# Side-chain changes in a minibinder against ribosomal protein uL11

The target was large ribosomal subunit protein uL11: MAKKIQAYIKLQVPAQSANPSPPVGPALGQHGVNIMEFCKAFNAQTQNIEKDLPIPVVITVYNDKSFTFIMKTPPAAVLLKKAAGIAKGSGRPNTEKVGTVTREQLEEIAKTKAPDLTAADMDAAVRTIAGSARSMGLNVEGVE

The starting minibinder was: SIEKAVKDFKRAFEKVKNVSPEEKEKFEKMLKNAKNQEDLYNIGNMLIAYFYEYVKETGEPEEVYEEMIEMLKEYKLDRGVEEAKEYKEYLKSR

In silico complex, binder last:
Amino acid sequence: MAKKIQAYIKLQVPAQSANPSPPVGPALGQHGVNIMEFCKAFNAQTQNIEKDLPIPVVITVYNDKSFTFIMKTPPAAVLLKKAAGIAKGSGRPNTEKVGTVTREQLEEIAKTKAPDLTAADMDAAVRTIAGSARSMGLNVEGVE
Amino acid sequence: SIEKAVKDFKRAFEKVKNVSPEEKEKFEKMLKNAKNQEDLYNIGNMLIAYFYEYVKETGEPEEVYEEMIEMLKEYKLDRGVEEAKEYKEYLKSR
Repeated sequence: MAKKIQAYIKLQVPAQSANPSPPVGPALGQHGVNIMEFCKAFNAQTQNIEKDLPIPVVITVYNDKSFTFIMKTPPAAVLLKKAAGIAKGSGRPNTEKVGTVTREQLEEIAKTKAPDLTAADMDAAVRTIAGSARSMGLNVEGVE
Repeated sequence: SIEKAVKDFKRAFEKVKNVSPEEKEKFEKMLKNAKNQEDLYNIGNMLIAYFYEYVKETGEPEEVYEEMIEMLKEYKLDRGVEEAKEYKEYLKSR
């Protein structure tokens, strides 16, 4: 059965510490979302994230009051700089390369961004991130 | 009746402390616009959230939640009843 989207709720929720307190609880409650169900699911999904770190969340509420949510992660450029060990990208990405990333590193980044990605195909995610890496002046090994 | 439920929800909400003017206006707007059981469920859901903060800040005993649970039962808001019970158990485990 196709579900119709009723609303989007945009919140920042502390990792591992979601609870019904305002503003989270009333925002969810206003749309008929099960507040404790969200809190339990969010806390479970953030067990590996620093406690109390504010996580941007977009909650999709459907007309049957079910919901899905995604957690936003740092931009790919931030993760790529960390993987390549550089402070910033190239000002001339076509002629000045500032580092190298491998397919394995791109797969790690794709896994880190999995809450932001709905793609079932890791290869597609890796190619997208590889494009970002090349645009910032990184050599990409192992990816077409 | 919807009117009776709205009066009871308003009375319960008046017990909650530390609600911002924006939150209060939002809740009162929902009370004014309540027309059916789904609206009552949404309002009850918001009350659960406000009572969590009230109980957490004041250290009030679970009797506060018992009163809310009975109110939700009176209006046949079964999902709200189950959610309030879950919340009450969570507070006890702390």

All structures and binding outcomes here were computed, not measured.

1. Binding was evaluated for histidine in place of binder Glu83 and glutamate in place of Tyr90, which helped predicted binding. Both helix 5 positions kept their target partners, Asn34 and Met36 respectively, while binder Tyr41 gained a hydrogen bond to the backbone of target Gly32. Neither change could be credited alone. This design became the parent, the base for further changes.

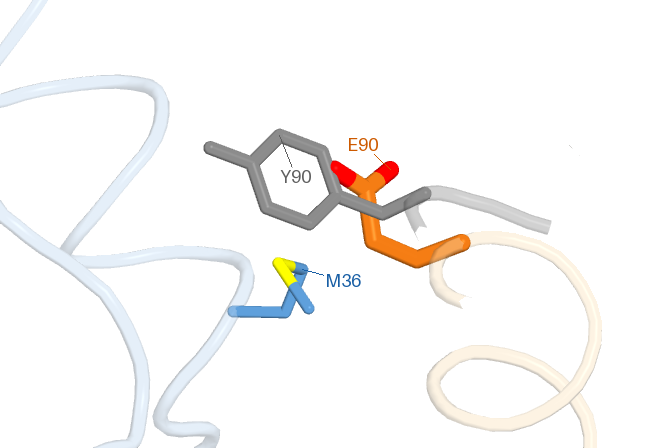
Glutamate (orange) in place of binder Tyr90 (gray), beside target Met36 (blue). Only one of the repeated predictions is pictured each time, with dashes for its possible hydrogen bonds; the text goes by what most predictions agree on, which may be fewer bonds.

2. Computationally, the binder carrying tryptophan in place of Glu53 bound far more favorably than the parent. The helix 3 glutamate had rested against target Ser21 and Pro22, hydrogen bonding to the serine. Tryptophan kept both neighbors without that bond, and binder Glu86 lost its salt bridge to target Lys40. A broad aromatic face against proline probably outweighed those losses, perhaps helped by a new hydrogen bond from binder Arg79 to the backbone of target Asp64. Trp53 was carried forward.

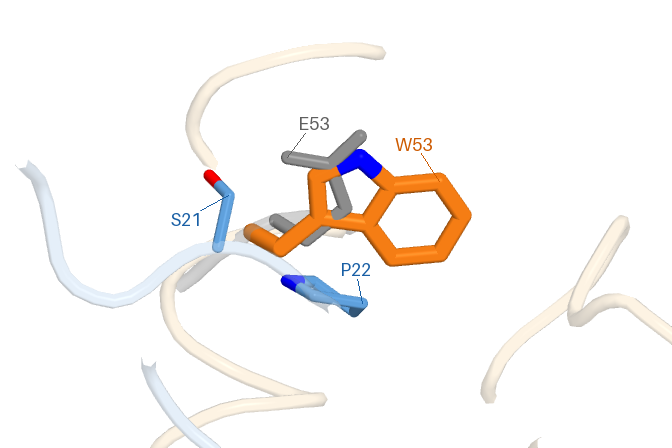
Tryptophan in place of binder Glu53, with target Ser21 and Pro22.

3. In this model, leucine in place of Val19, alanine in place of Gly80, isoleucine in place of Tyr87 and phenylalanine in place of Glu90 appeared to improve binding. Ile87 gave up a hydrogen bond to the backbone of target Ile35 but reached Pro20 as well as Ile35 and Met36. Phe90 stayed on target Met36 and traded a salt bridge with Lys40 for contact with Asn19 and Pro20. Leu19 only grazed target Pro22 and Ala80 made no lasting contact, so better nonpolar coverage by the other two seemed the likeliest cause. All four entered the parent.

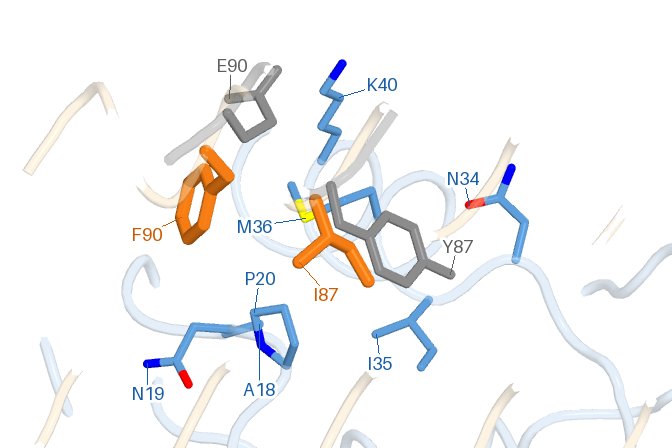
Isoleucine and phenylalanine in place of binder Tyr87 and Glu90, with target Asn19, Pro20, Ile35 and Met36.

4. If I had to sum up the prediction for lysine in place of Asn42 and methionine in place of Trp53 in a word, it'd be worse. Binder Asn42 had hydrogen bonded to the target backbone at Gln30 and Gly32. Lysine lost both bonds and brought a positive charge near target Lys65. Methionine still met target Ser21 and Pro22, though without a flat ring. The parent stayed.

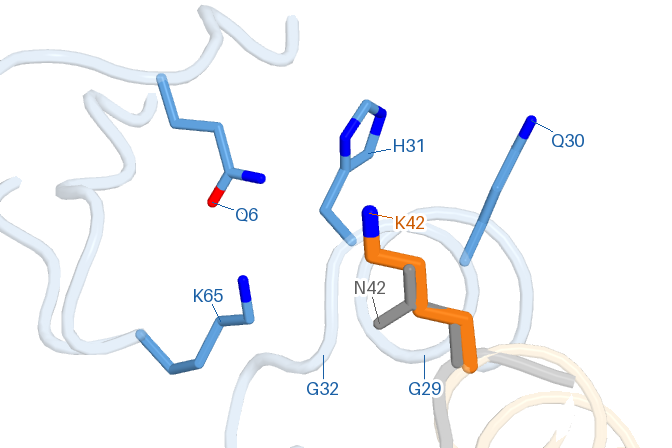
Lysine in place of binder Asn42, with target Gln30, His31, Gly32 and Lys65.

5. The variant with isoleucine in place of Met30, glutamine in place of Tyr52, tyrosine in place of Trp53 and methionine in place of Arg79 lost a great deal of predicted affinity. Ile30 still touched target Gln30, and Gln52 hydrogen bonded to the backbone of target Pro20. However, positions 52 and 53 both let go of target Ser21, and Met79 lost arginine's hold on target Asp64 and Lys65. Any of these losses could have mattered, and no change was kept.

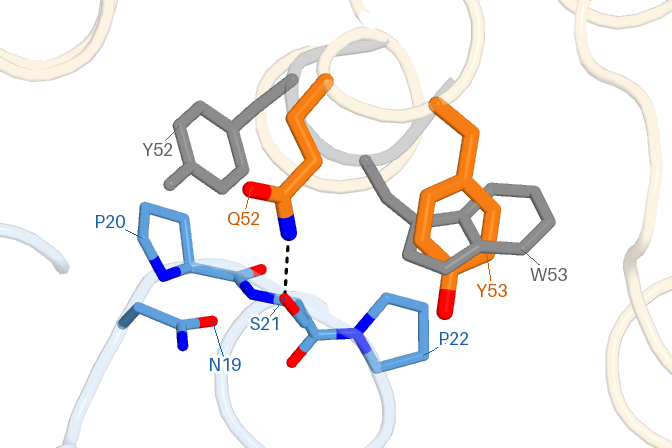
Glutamine and tyrosine in place of binder Tyr52 and Trp53, with target Pro20, Ser21 and Pro22.

6. Binding was evaluated for tryptophan in place of Tyr52 and phenylalanine in place of Ile87, which badly hurt modelled binding. Trp52 kept target Pro20 but exchanged Ser21 for Asn19, Phe87 kept isoleucine's partners, and binder Glu86 came away from target Asn34 and Met36. Two enlarged side chains meeting at target Pro20 may have crowded the site. Both were dropped.

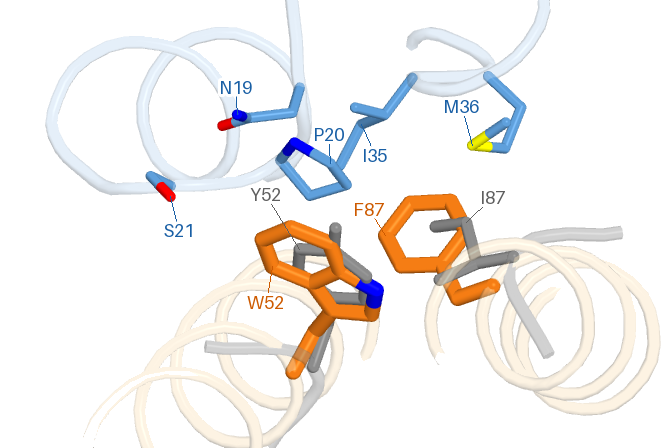
Tryptophan and phenylalanine in place of binder Tyr52 and Ile87, with target Pro20, Ile35 and Met36.

7. Computationally, the binder carrying leucine in place of Glu23 bound less favorably than the parent. The helix 2 glutamate had leaned on target Pro22, which leucine merely brushed. A new hydrogen bond from binder Lys26 to target Gln30 did not compensate. Either the looser contact or the missing charge could have been responsible, and Glu23 stayed.

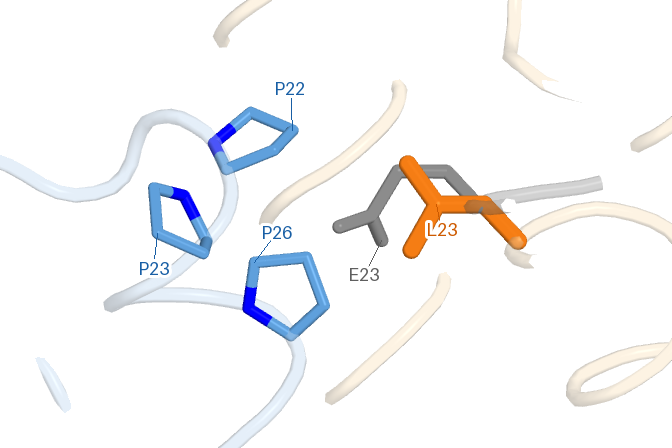
Leucine in place of binder Glu23, with target Pro22, Pro23 and Pro26.

8. In this model, lysine in place of Glu38 and methionine in place of Phe90 appeared to weaken binding. Glu38, on helix 3, had formed a hydrogen bond with target Gln6 and a salt bridge with target Lys65, and lysine made neither. Met90 kept all of phenylalanine's partners, so I suspected the charge reversal, though it was not isolated. The design was set aside.

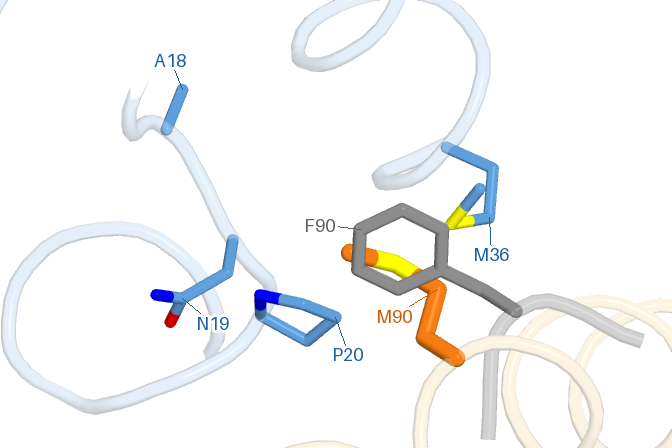
Methionine in place of binder Phe90, with target Asn19, Pro20 and Met36.

9. If I had to sum up the prediction for methionine in place of both Glu23 and Glu38, it'd be much worse. Met23 still lay against target Pro22 and Met38 against target Lys65, but the salt bridge and the bond to target Gln6 vanished. Binder Phe90 also slipped off target Asn19 and Pro20. Nonpolar contact apparently could not replace these acids, and the parent stood.

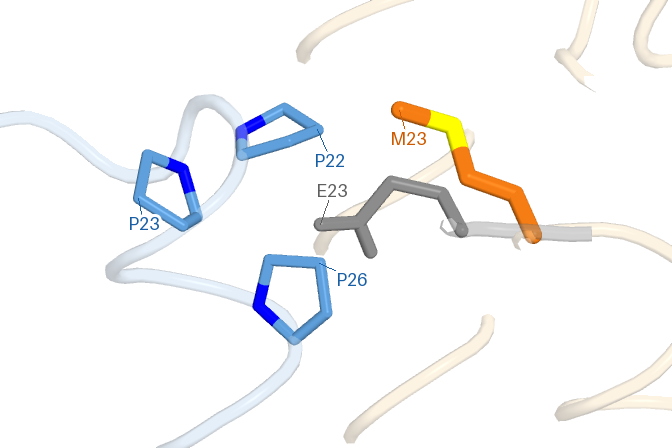
Methionine in place of binder Glu23, with target Pro22, Pro23 and Pro26.

10. The variant with serine in place of Leu19, threonine in place of Tyr41, leucine in place of Asn45 and phenylalanine in place of Trp53 fell sharply in predicted affinity. Tyr41 had covered target Gly32 and Lys65 and bonded to the glycine's backbone, whereas the shorter threonine made no stable contact. Binder Asn42 lost its bond to that glycine too. Leu45 touched target Gly29 and now Gly32, Phe53 kept tryptophan's partners, and Ser19 lost only a glancing contact. The missing backbone bonds seemed a plausible cause. Nothing was retained.

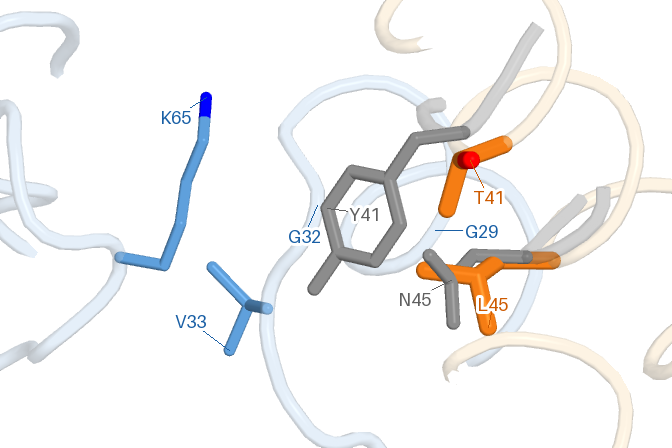
Threonine and leucine in place of binder Tyr41 and Asn45, with target Gly29, Gly32 and Lys65.

11. Binding was evaluated for glutamine in place of Ala49, which greatly hurt predicted binding. Alanine had sat against the target helix at Gly25 and Pro26. Glutamine also reached target Ile35, and binder Asn45 gained backbone hydrogen bonds, but binder Glu23 and Tyr50 both left target Pro22. The longer side chain probably wedged apart closely fitted helices, so new contacts did not mean a better fit. Ala49 remained.

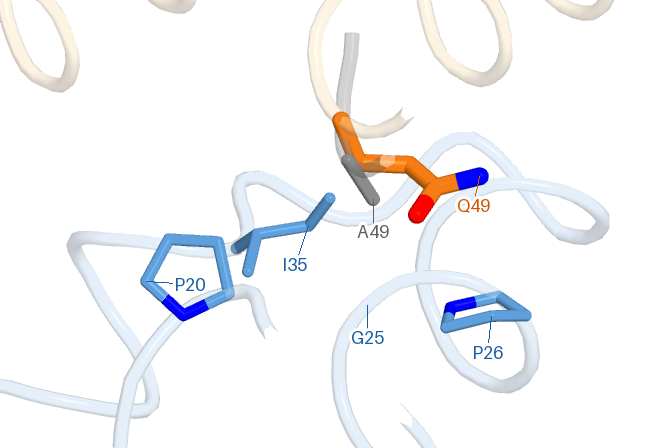
Glutamine in place of binder Ala49, with target Gly25, Pro26 and Ile35.

12. Computationally, the binder carrying tryptophan in place of Tyr41, serine in place of Asn42, proline in place of Arg79 and arginine in place of His83 bound far less favorably than the parent. Positions 41 and 42 lost their hydrogen bonds to target Gly32. Pro79 lost target Asp64 and Lys65 and may have distorted helix 5, since proline lacks a backbone NH. Arg83's new bonds to the backbone of target Gly32 and Val33 did not rescue the design, which was discarded.

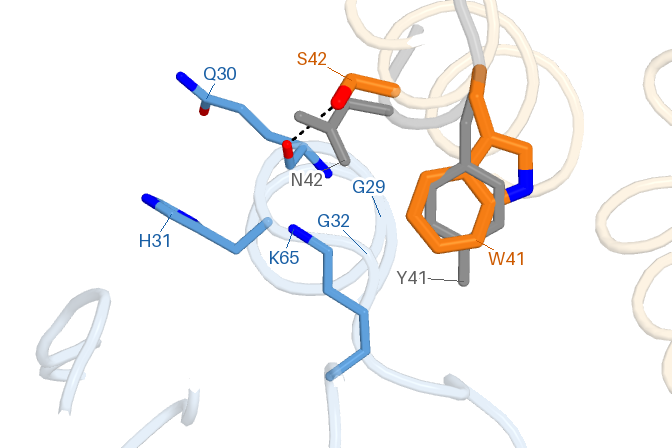
Tryptophan and serine in place of binder Tyr41 and Asn42, with target Gln30, Gly32 and Lys65.

13. In this model, lysine in place of Ala49 and valine in place of Ile87 appeared to leave the binder far worse at binding. It could not be placed reliably on the target, so there were no new contacts to interpret. Lysine overfilling the space at target Gly25 and Pro26 would fit the glutamine result, though the shorter valine may have contributed. Neither was kept.

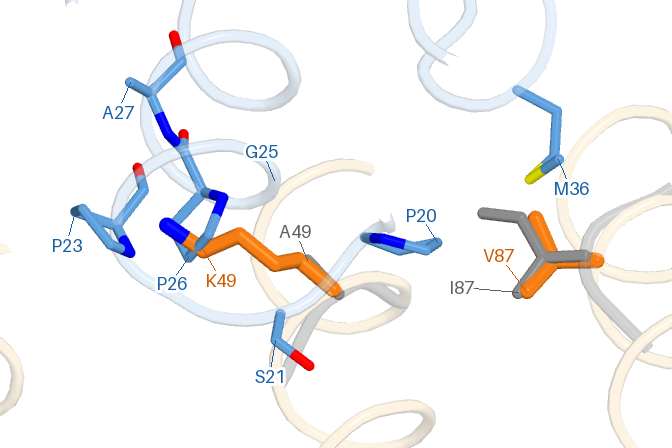
Lysine and valine in place of binder Ala49 and Ile87, laid onto the parent's pose, with target Pro20, Gly25, Pro26 and Met36.

14. If I had to sum up the prediction for aspartate in place of Glu23 in a word, it'd be neutral. Like leucine, aspartate only skimmed target Pro22, yet it carried no similar penalty. That suggested acidic character mattered more here than touching the proline, although the contacts did not show why. The parent kept glutamate.

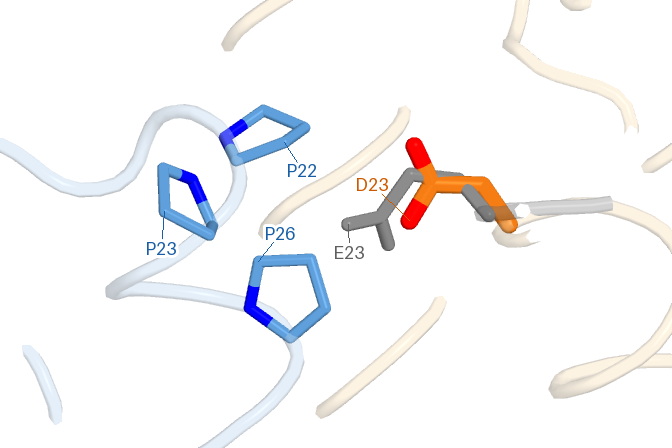
Aspartate in place of binder Glu23, with target Pro22, Pro23 and Pro26.

15. The variant with alanine in place of Glu23 and tyrosine in place of His83 lost much of its predicted affinity. Ala23 had neither the charge nor the contact with target Pro22. Tyr83 stayed on target Asn34, but binder Glu86 lost its bond there, and binder Tyr41 and Arg79 both left target Lys65. The larger ring may have disturbed its neighbors, compounding the loss of the acid. Both changes were dropped.

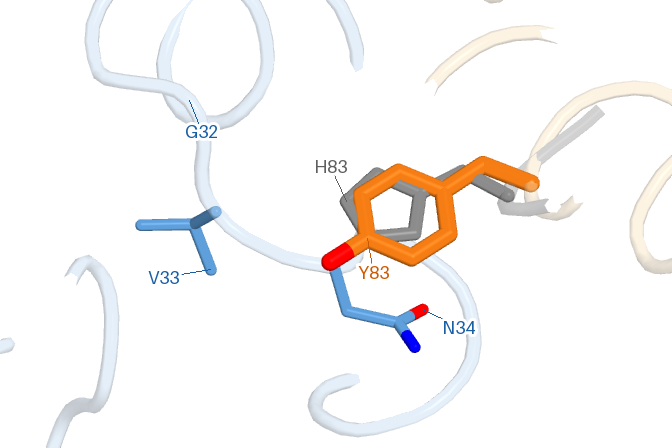
Tyrosine in place of binder His83, with target Gly32, Val33 and Asn34.

16. Binding was evaluated for methionine in place of Glu86, which neither helped nor hurt in the prediction. Methionine preserved the contact with target Met36 but lost the hydrogen bond to target Asn34, suggesting that bond was dispensable or offset by packing. The parent was unchanged.

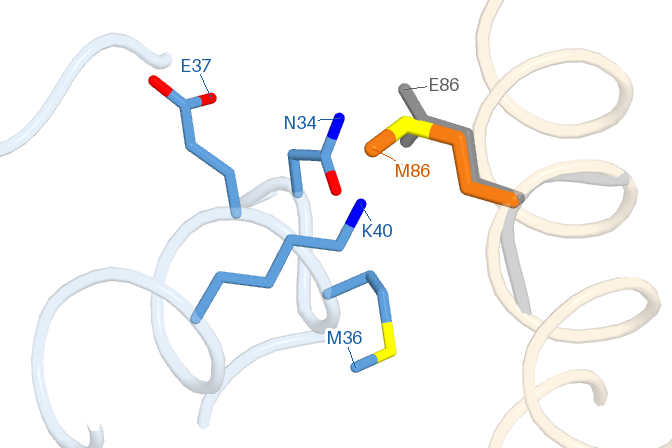
Methionine in place of binder Glu86, with target Asn34, Met36 and Lys40.

17. Computationally, the binder carrying arginine in place of Glu38 and glycine in place of Asn45 bound much less favorably than the parent. Arginine still hydrogen bonded to target Gln6 but could not form the salt bridge with target Lys65. Glycine scarcely reached target Gly29, where asparagine had rested, and may have loosened helix 3. Binder Tyr41 also lost its bond to target Gly32. Neither change was adopted.

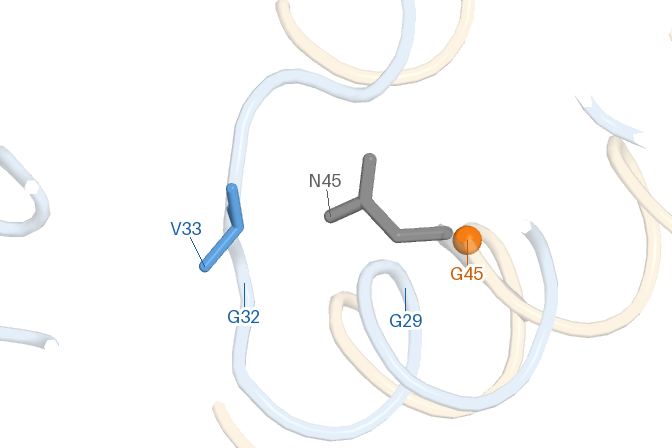
Glycine in place of binder Asn45, with target Gly29, Gly32 and Val33.

The best overall was design 3, which had a confidently modelled interface and was predicted to bind far better than the start: SIEKAVKDFKRAFEKVKNLSPEEKEKFEKMLKNAKNQEDLYNIGNMLIAYFYWYVKETGEPEEVYEEMIEMLKEYKLDRAVEHAKEIKEFLKSR

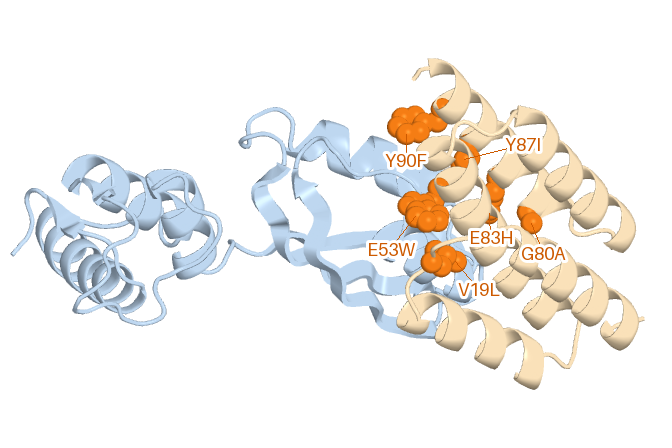
The final complex, with the target pale blue, the binder pale orange and side chains differing from the start as orange spheres.

For this target, the predictions favored nonpolar cover over its Asn19 to Pro22 loop, Ile35 and Met36. Binder Trp53 was the only gain isolated by a single change. Tyr52, Ile87 and Phe90 completed that surface, and position 86 accepted glutamate or methionine. The predictions also favored a small alanine at binder position 49 and an acid at 23. On the weaker evidence of combined changes, they favored binder Glu38 opposite target Lys65, and binder Tyr41, Asn42 and Arg79 hydrogen bonding to the target backbone. They argued against long side chains at binder position 49, positive charge at 38 or 42, and enlarging 52 and 87 together.